The binder covers a patch of a Pseudomonas phage tail terminator-like protein where two helices lie beside a short loop and a strand. The patch mixes nonpolar side chains with acidic residues, a histidine and an arginine. The binder is a 123-residue nanobody (VHH), numbered sequentially along the chain rather than by an antibody scheme.

Target sequence (possibly one domain of the protein): MSQALIKRAFEAALEVYANDKALPVAYPGQAFERPSGMYLSCHAIPALTDSLTLEGDHRLYSGTFQINVIFPAGDGTGDGDEIAQELADHFPLNARFGAVGVQVMTPMSIVAPIITDGLISIPASFSYRLDTN

Starting nanobody: QVQLVESGGGLVQAGGSLRLSCAASGRTDDIYTMGWFRQAPGKERESVAAIILRTGIAHYADSVKGRFTISRDNSKNTVYLQMNSLKPEDTAVYYCAASQLFPGFDADEYDYWGQGTQVTVSS

Structure prediction before any mutation:
């Protein structure tokens, strides 16, 4: 329920950025034909669902939203680094997303690239939180 | 705590142009997205365009792509909707809206609304 709405909110926000940059996105569970150039992938990683009331009518949802910037090896990482930084600007600390108002709780962390099968992947992620009643 | 004031609506012939403006005042520090919605008689309110104030990234309804342009002037807390090649189907009350949510493209994601301005496109 709320984790699905959280996922939808962040994926919708990512779609806005990706369309502006004409970048394909591999969404979890959807068919995706890998392009020859740069693309993005994403997934929400739920960590905790809790309740702050005895009646159980409050929910605390938390987790991590990760975006990977994926591109061919061989031309360095400069373009990928730039996209990762723009994603960090697109998902700023404290911003709230979607009708449910899920909040970004950490600055986006951009970590060392991973090189596999001739592709470079730059992982970028942030933590999120949503309180519901 | 946030007030939105629209201007620029009116009557125009098909093929003509209008520019709508929306000035935001009050506590605007937490406004991340501003946009335009419209409602024709007997229809539900629909998204027209939205812009993310921090980045300038804009989104458009398919029916207005290529004809309408949303822009911002953050120094004046103002967004604009340039409407070109207007059609009778564009006739509606146009509402400015602002959201503390990011990115806010659905109407229920918007916290603040203007009074609306009538745009009428005659054939």
């Amino acid at each position: 329920m709320s984790q699905a709405l959280i996922k939808r909110a962040f994926e919708a926000a990512l779609e806005v950025y990706a369309n502006d940059k004409a970048l394909p996105v591999a969404y979890p569970g959807q068919a995706f034909e890998r392009p020859s150039g740069m693309y993005l992938s994403c997934h929400a990683i739920p960590a905790l669902t809790d309740s702050l009331t005895l009646e159980g009518d409050h929910r605390l949802y938390s987790g991590t939203f990760q975006i990977n910037v994926i591109f061919p090896a061989g031309d360095g990482t400069g373009d990928g680094d730039e996209i990762a930084q723009e994603l960090a600007d697109h998902f700023p600390l404290n911003a709230r997303f979607g009708a449910v108002g899920v909040q970004v709780m950490t600055p986006m962390s951009i970590v060392a690239p991973i090189i596999t099968d001739g592709l470079i992947s730059i992982p970028a992620s942030f933590s999120y939180r949503l309180d519901t009643n | 705590q946030v007030q939105l004031v629209e201007s620029g609506g009116g009557l125009v012939q098909a093929g003509g142009s209008l520019r709508l403006s929306c000035a935001a005042s009050g506590r605007t520090d937490d406004i991340y997205t501003m946009g335009w919605f419209r409602q024709a008689p007997g229809k539900e309110r629909e998204s027209v365009a939205a812009i993310i104030l921090r980045t300038g990234i804009a989104h458009y309804a398919d029916s207005v792509k290529g004809r309408f342009t949303i822009s911002r002037d953050n120094s004046k807390n103002t967004v604009y909707l340039q409407m070109n090649s207007l059609k009778p189907e564009d006739t509606a009350v146009y509402y400015c809206a602002a959201s503390q949510l990011f990115p806010g493209f659905d109407a229920d994601e918007y916290d603040y609304w203007g009074q609306g301005t009538q745009v009428t496109v005659s054939s």

All structures and binding outcomes here are model predictions, and experiments might show otherwise.

At the start, nanobody Y32 in CDR1 rests on target A95. In CDR2, R54 forms a salt bridge with target D89, and I57 lies against target Y17 and D20. In CDR3, F102 sits among target H90, P92, A95 and F97 and makes a backbone hydrogen bond with target R96. Each mutant is built on the parent, the best design up to that point, and every edit is in the nanobody.

## Mutant 1: I52P, I57P, D108E

Next to the parent, this mutant is predicted to bind far worse, and it has no reliable placement on the target. In CDR2, I52 grazes target V16 and H90, and I57 meets target Y17 and D20; D108 in CDR3 has no lasting contact. Prolines restrict the backbone and remove its hydrogen-bond donors, which could distort CDR2, although no edit is tested alone.

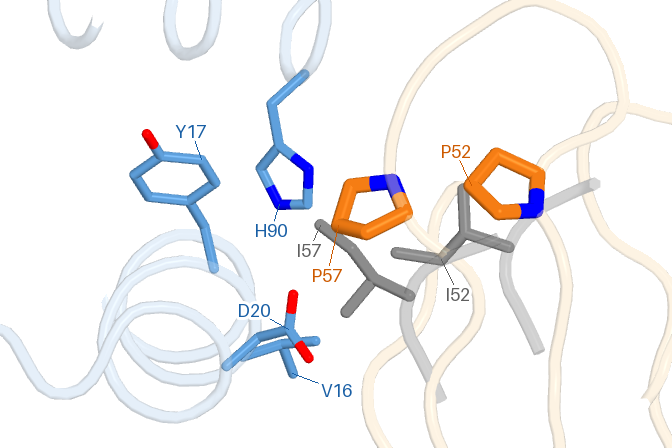
I57P and I52P are shown near target V16, Y17, D20 and H90, with old side chains gray, new ones orange and target residues blue. Throughout, dashed lines are the polar contacts of just the one model drawn; the text follows the consensus of the predictions, so the two can differ.

## Mutant 2: Y32F, I52V, L101S

These edits are predicted to strengthen binding, and the mutant becomes the parent. F32 keeps the contact with target A95 and adds P92, nonpolar neighbors that may suit a ring without a hydroxyl. V52 only brushes target H90, and S101 lies against target R96 as the leucine did. Elsewhere, nanobody T55, I57 and F102 gain contacts with target D89, H90 and A13, respectively. The credit cannot be divided among the edits.

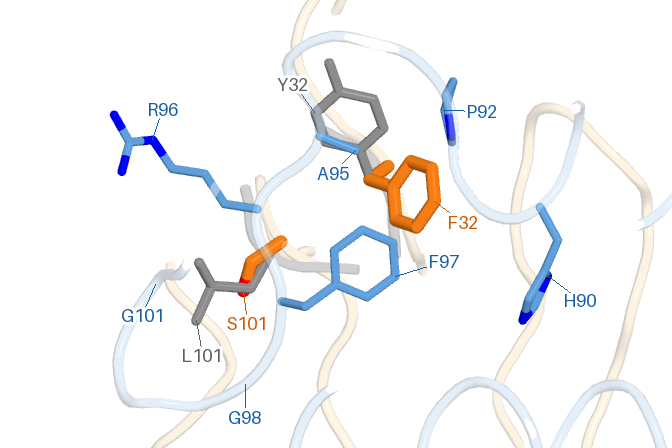
L101S and Y32F are shown with target H90, P92, A95, R96 and F97.

## Mutant 3: R54L, I57T, F102L

The computed call on this combination is strongly unfavorable, with no dependable binding geometry. R54L removes the charge that pairs with target D89. I57T shrinks a side chain that now spans target V16, Y17, D20 and H90, and F102L removes the ring lying against target A13, V16, H90 and F97. Any of these losses could matter.

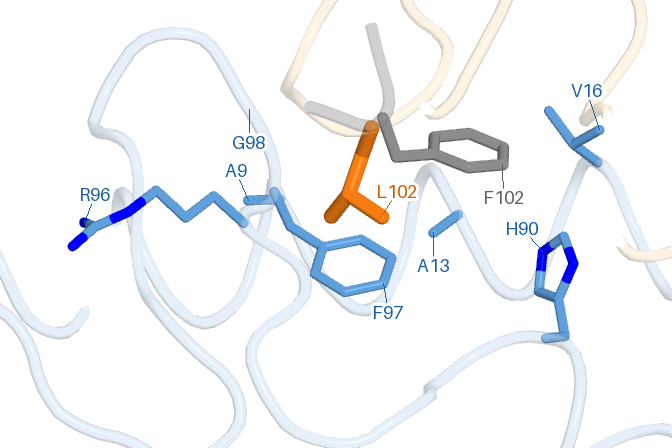
F102L is shown near target A13, V16, H90 and F97, with the mutant laid onto the parent's pose.

## Mutant 4: F32Y, T55S, A58T

This mutant is expected to bind much more weakly than the parent, and its position on the target is uncertain. F32Y restores a hydroxyl near target P92 and A95, T55S removes a methyl group beside target D89, and A58T enlarges a CDR2 residue that skims target D20. The starting design accommodates Y32, and the contacts do not explain so large a loss.

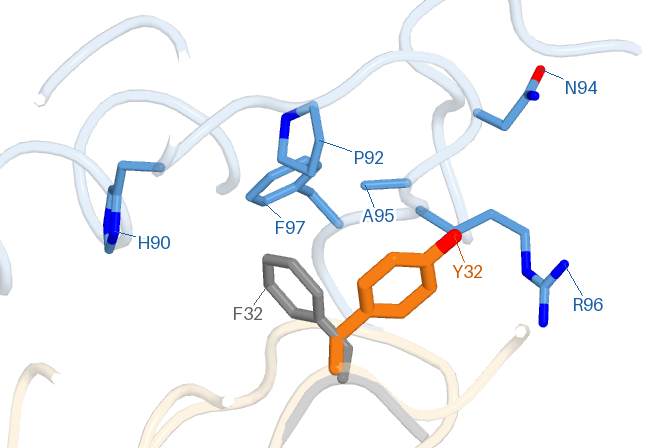
F32Y is shown with target H90, P92, N94 and A95.

## Mutant 5: V52S

V52S is predicted to weaken binding sharply, leaving no well-defined complex. The valine makes only a glancing contact with target H90, so lost contact area is an unlikely explanation. Its branched side chain may instead support the shape of CDR2.

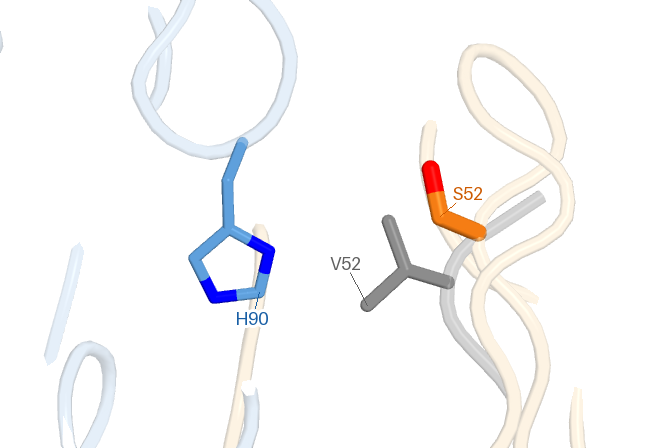
V52S is shown beside target H90.

## Mutant 6: F102L

The modelled effect of F102L alone is strongly unfavorable, and the nanobody cannot be placed with confidence. The parent's ring contacts target A13, V16, H90 and F97, while its backbone hydrogen-bonds to target R96 and G98. Leucine is also hydrophobic, so that property is apparently insufficient here. This edit could by itself account for mutant 3.

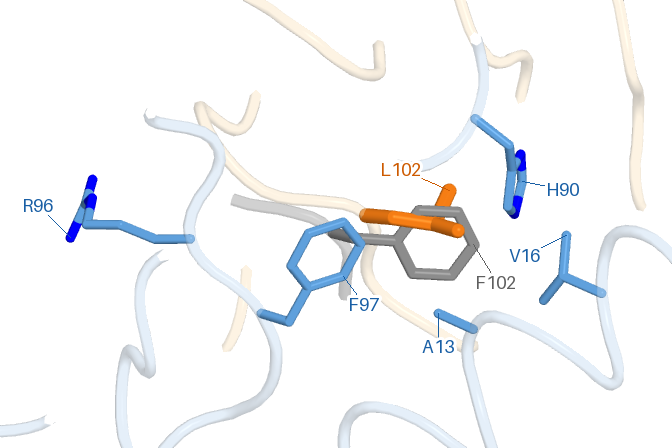
F102L is shown among target A13, V16, H90, R96 and F97.

## Mutant 7: F32I, T55L, F102P

Compared with the parent, this mutant is predicted to bind far worse and has no settled pose. F32I removes the ring against target P92 and A95, and T55L puts a larger, nonpolar group beside acidic target D89. Proline at 102 lacks the amide hydrogen that helps a backbone pair with the target strand. Each is a plausible cause.

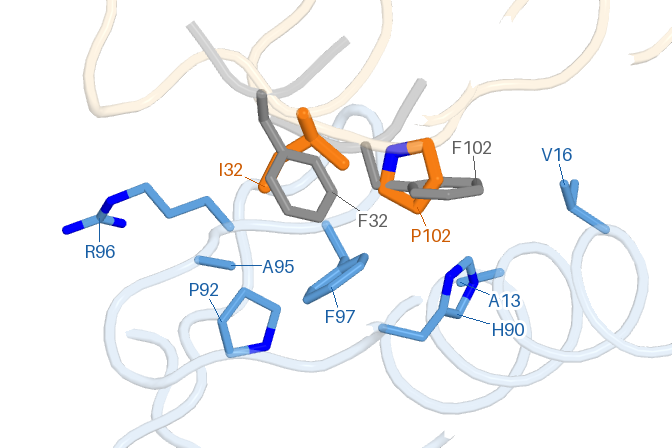
F102P and F32I are shown with target H90, P92, A95, R96 and F97.

## Mutant 8: I57T

I57T is expected to weaken binding greatly, and no trustworthy arrangement emerges. Threonine keeps the branching of isoleucine but is shorter and polar. It probably covers less of the helical surface formed by target V16, Y17, D20 and H90. Mutant 3 therefore carries two edits that are each damaging alone.

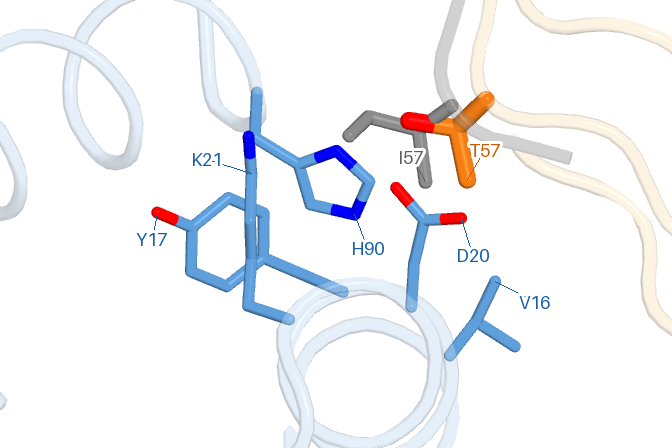
I57T is shown against target V16, Y17, D20 and H90.

## Mutant 9: F32D

The computed verdict on F32D is strongly unfavorable, with the binding mode unresolved. Target P92 and A95 offer the phenylalanine a nonpolar surface. Aspartate would cover less of it and bring a charge that these side chains cannot balance.

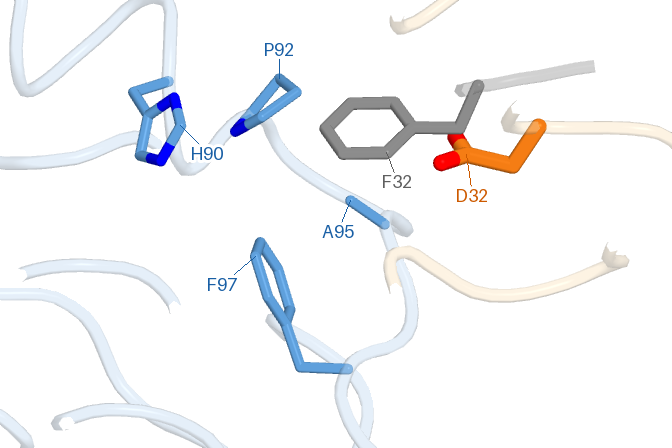
F32D is shown near target H90, P92, A95 and F97.

## Mutant 10: V52A

The V52A mutant is predicted to bind much worse than the parent, again without a reliable pose. Only a marginal contact with target H90 is at stake. Since nonpolar alanine and polar serine both fare badly, the likely problem is loss of bulk or branching within the nanobody.

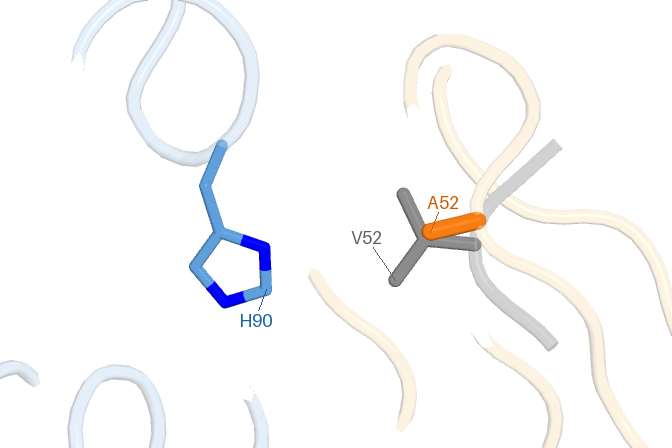
V52A is shown beside target H90.

## Mutant 11: F102I

F102I is predicted to strengthen binding greatly, and this mutant becomes the parent. I102 retains target H90 and F97 and the backbone hydrogen bond to R96, while exchanging target A13, V16 and G98 for P92 and A95. Nanobody F32 gains target N94, T55 gains target H90, and Q100 forms a hydrogen bond to the target N94 backbone. Nanobody I57 loses target H90, and E109 loses target A99.

Leucine has the same volume and the opposite outcome, so shape probably matters. Isoleucine branches at its beta carbon and favors an extended backbone, which may suit pairing with the target strand.

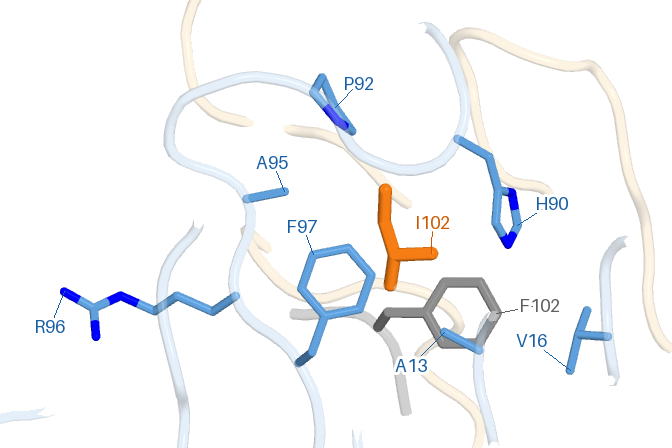
F102I is shown among target H90, P92, A95, R96 and F97.

## Mutant 12: D30S, V52T, T55S

The modelled effect of these edits is roughly neutral, and the parent is kept. S30 in CDR1 gives up a faint contact with target N94. S55 stays against target D89 and H90 and adds a hydrogen bond to H90. Nanobody I57 gains target V16 and H90, but Q100 loses its hydrogen bonds to target N94 and R96, so gains and losses may cancel. T52 grazes target H90 as valine does, consistent with a need for branching rather than strict hydrophobicity there.

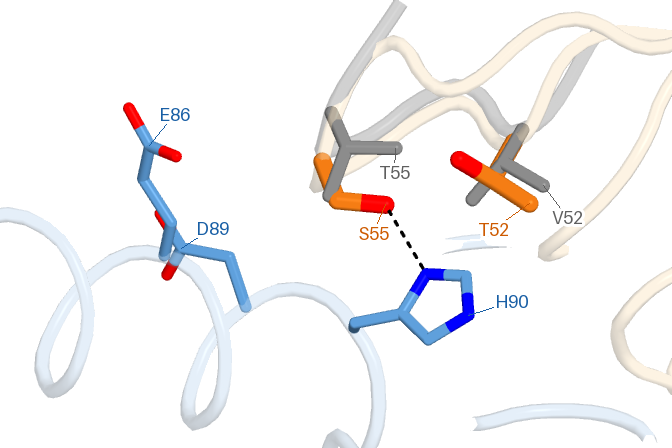
T55S and V52T are shown near target E86, D89 and H90.

## Mutant 13: E109S

Relative to the parent, the E109S mutant is expected to bind far worse. Neither side chain at this CDR3 position makes a steady target contact, but nanobody Q100 loses its hydrogen bond to the target N94 backbone. An indirect effect on the loop is possible, though the contacts leave the size of the loss unexplained.

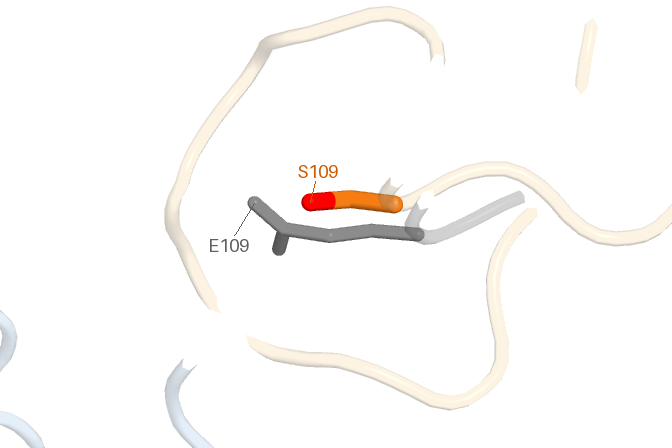
E109S is shown, with no target residue close enough to be drawn.

## Mutant 14: D30L, F105W, E109S

Together these edits are predicted to strengthen binding, and the mutant becomes the parent. L30 settles against target N94, which the aspartate only skimmed. W105 in CDR3 just reaches target V16, whereas F105 has no steady contact in the parent. S109 stays clear of the target, and nanobody Q100 loses a hydrogen bond to target R96. Because E109S alone is harmful, D30L, F105W or both apparently offset it or change its effect.

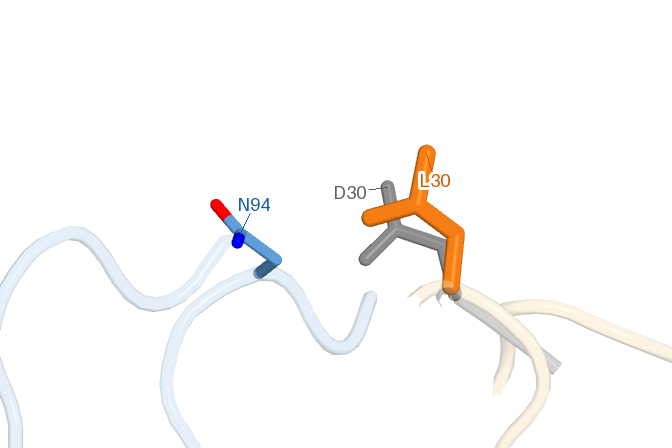
D30L is shown beside target N94.

## Mutant 15: S101A

The computed call on S101A is about neutral, and the edit is not carried forward. Both side chains touch target R96 only lightly, and nanobody Q100 regains a hydrogen bond to that arginine. The serine hydroxyl seems to contribute little.

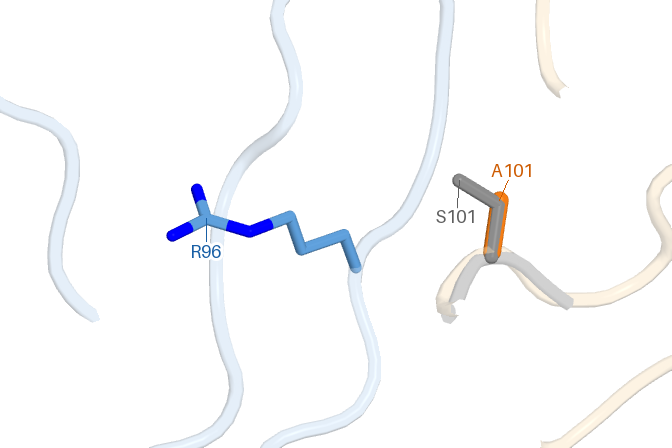
S101A is shown beside target R96.

## Mutant 16: L30Y, F32L, R54H

This mutant is predicted to bind far worse than the parent and has no credible placement. L30Y puts a bulky ring by target N94, and F32L removes the ring covering target P92, N94 and A95. R54H shortens the side chain lying along target D89 and P92 and largely removes its charge. Their separate effects are unknown.

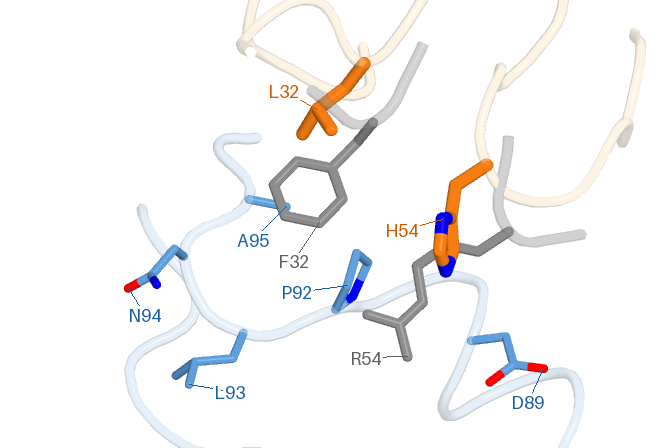
F32L and R54H are shown with target D89, P92, N94 and A95.

## What the predictions favor

The best design is mutant 14, which carries D30L, Y32F, I52V, L101S, F102I, F105W and E109S. It has a confidently modelled interface and is predicted to bind far better than the starting nanobody.

Final nanobody: QVQLVESGGGLVQAGGSLRLSCAASGRTDLIFTMGWFRQAPGKERESVAAIVLRTGIAHYADSVKGRFTISRDNSKNTVYLQMNSLKPEDTAVYYCAASQSIPGWDADSYDYWGQGTQVTVSS

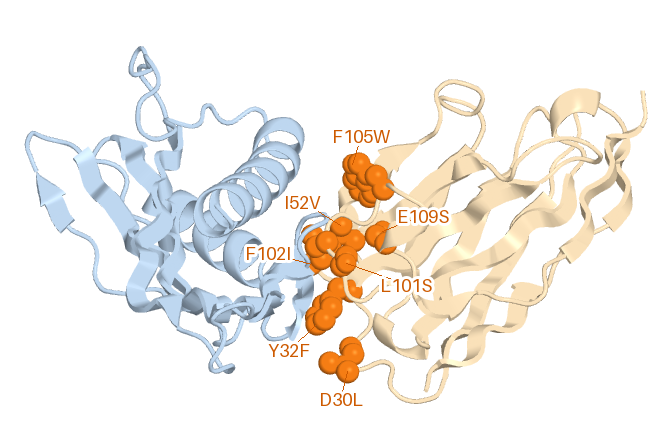
The final complex is shown with the target pale blue, the nanobody pale orange and the side chains that differ from the start as orange spheres.

At the center, the predictions favor isoleucine at nanobody position 102, set among target H90, P92, A95 and F97. Its backbone and that of nanobody Q100 hydrogen-bond to target R96, and Q100 also bonds to the target N94 backbone. Around this core, they favor an aromatic ring at nanobody position 32 over target P92, N94 and A95, and isoleucine at 57 against target Y17 and D20. Position 52 appears to need a beta-branched residue despite its minimal contact.

The evidence is thinner for nanobody L30 against target N94 and R54 along target D89 and P92, since neither position is edited alone. Nanobody P103, against target V16, is untested. Small side chains appear acceptable at 55 and 101.

The predictions disfavor leucine at 102, aspartate at 32, threonine at 57, and serine or alanine at 52. Both mutants that introduce proline at the interface also fare poorly, and E109S is disfavored on its own even though that position lies clear of the target.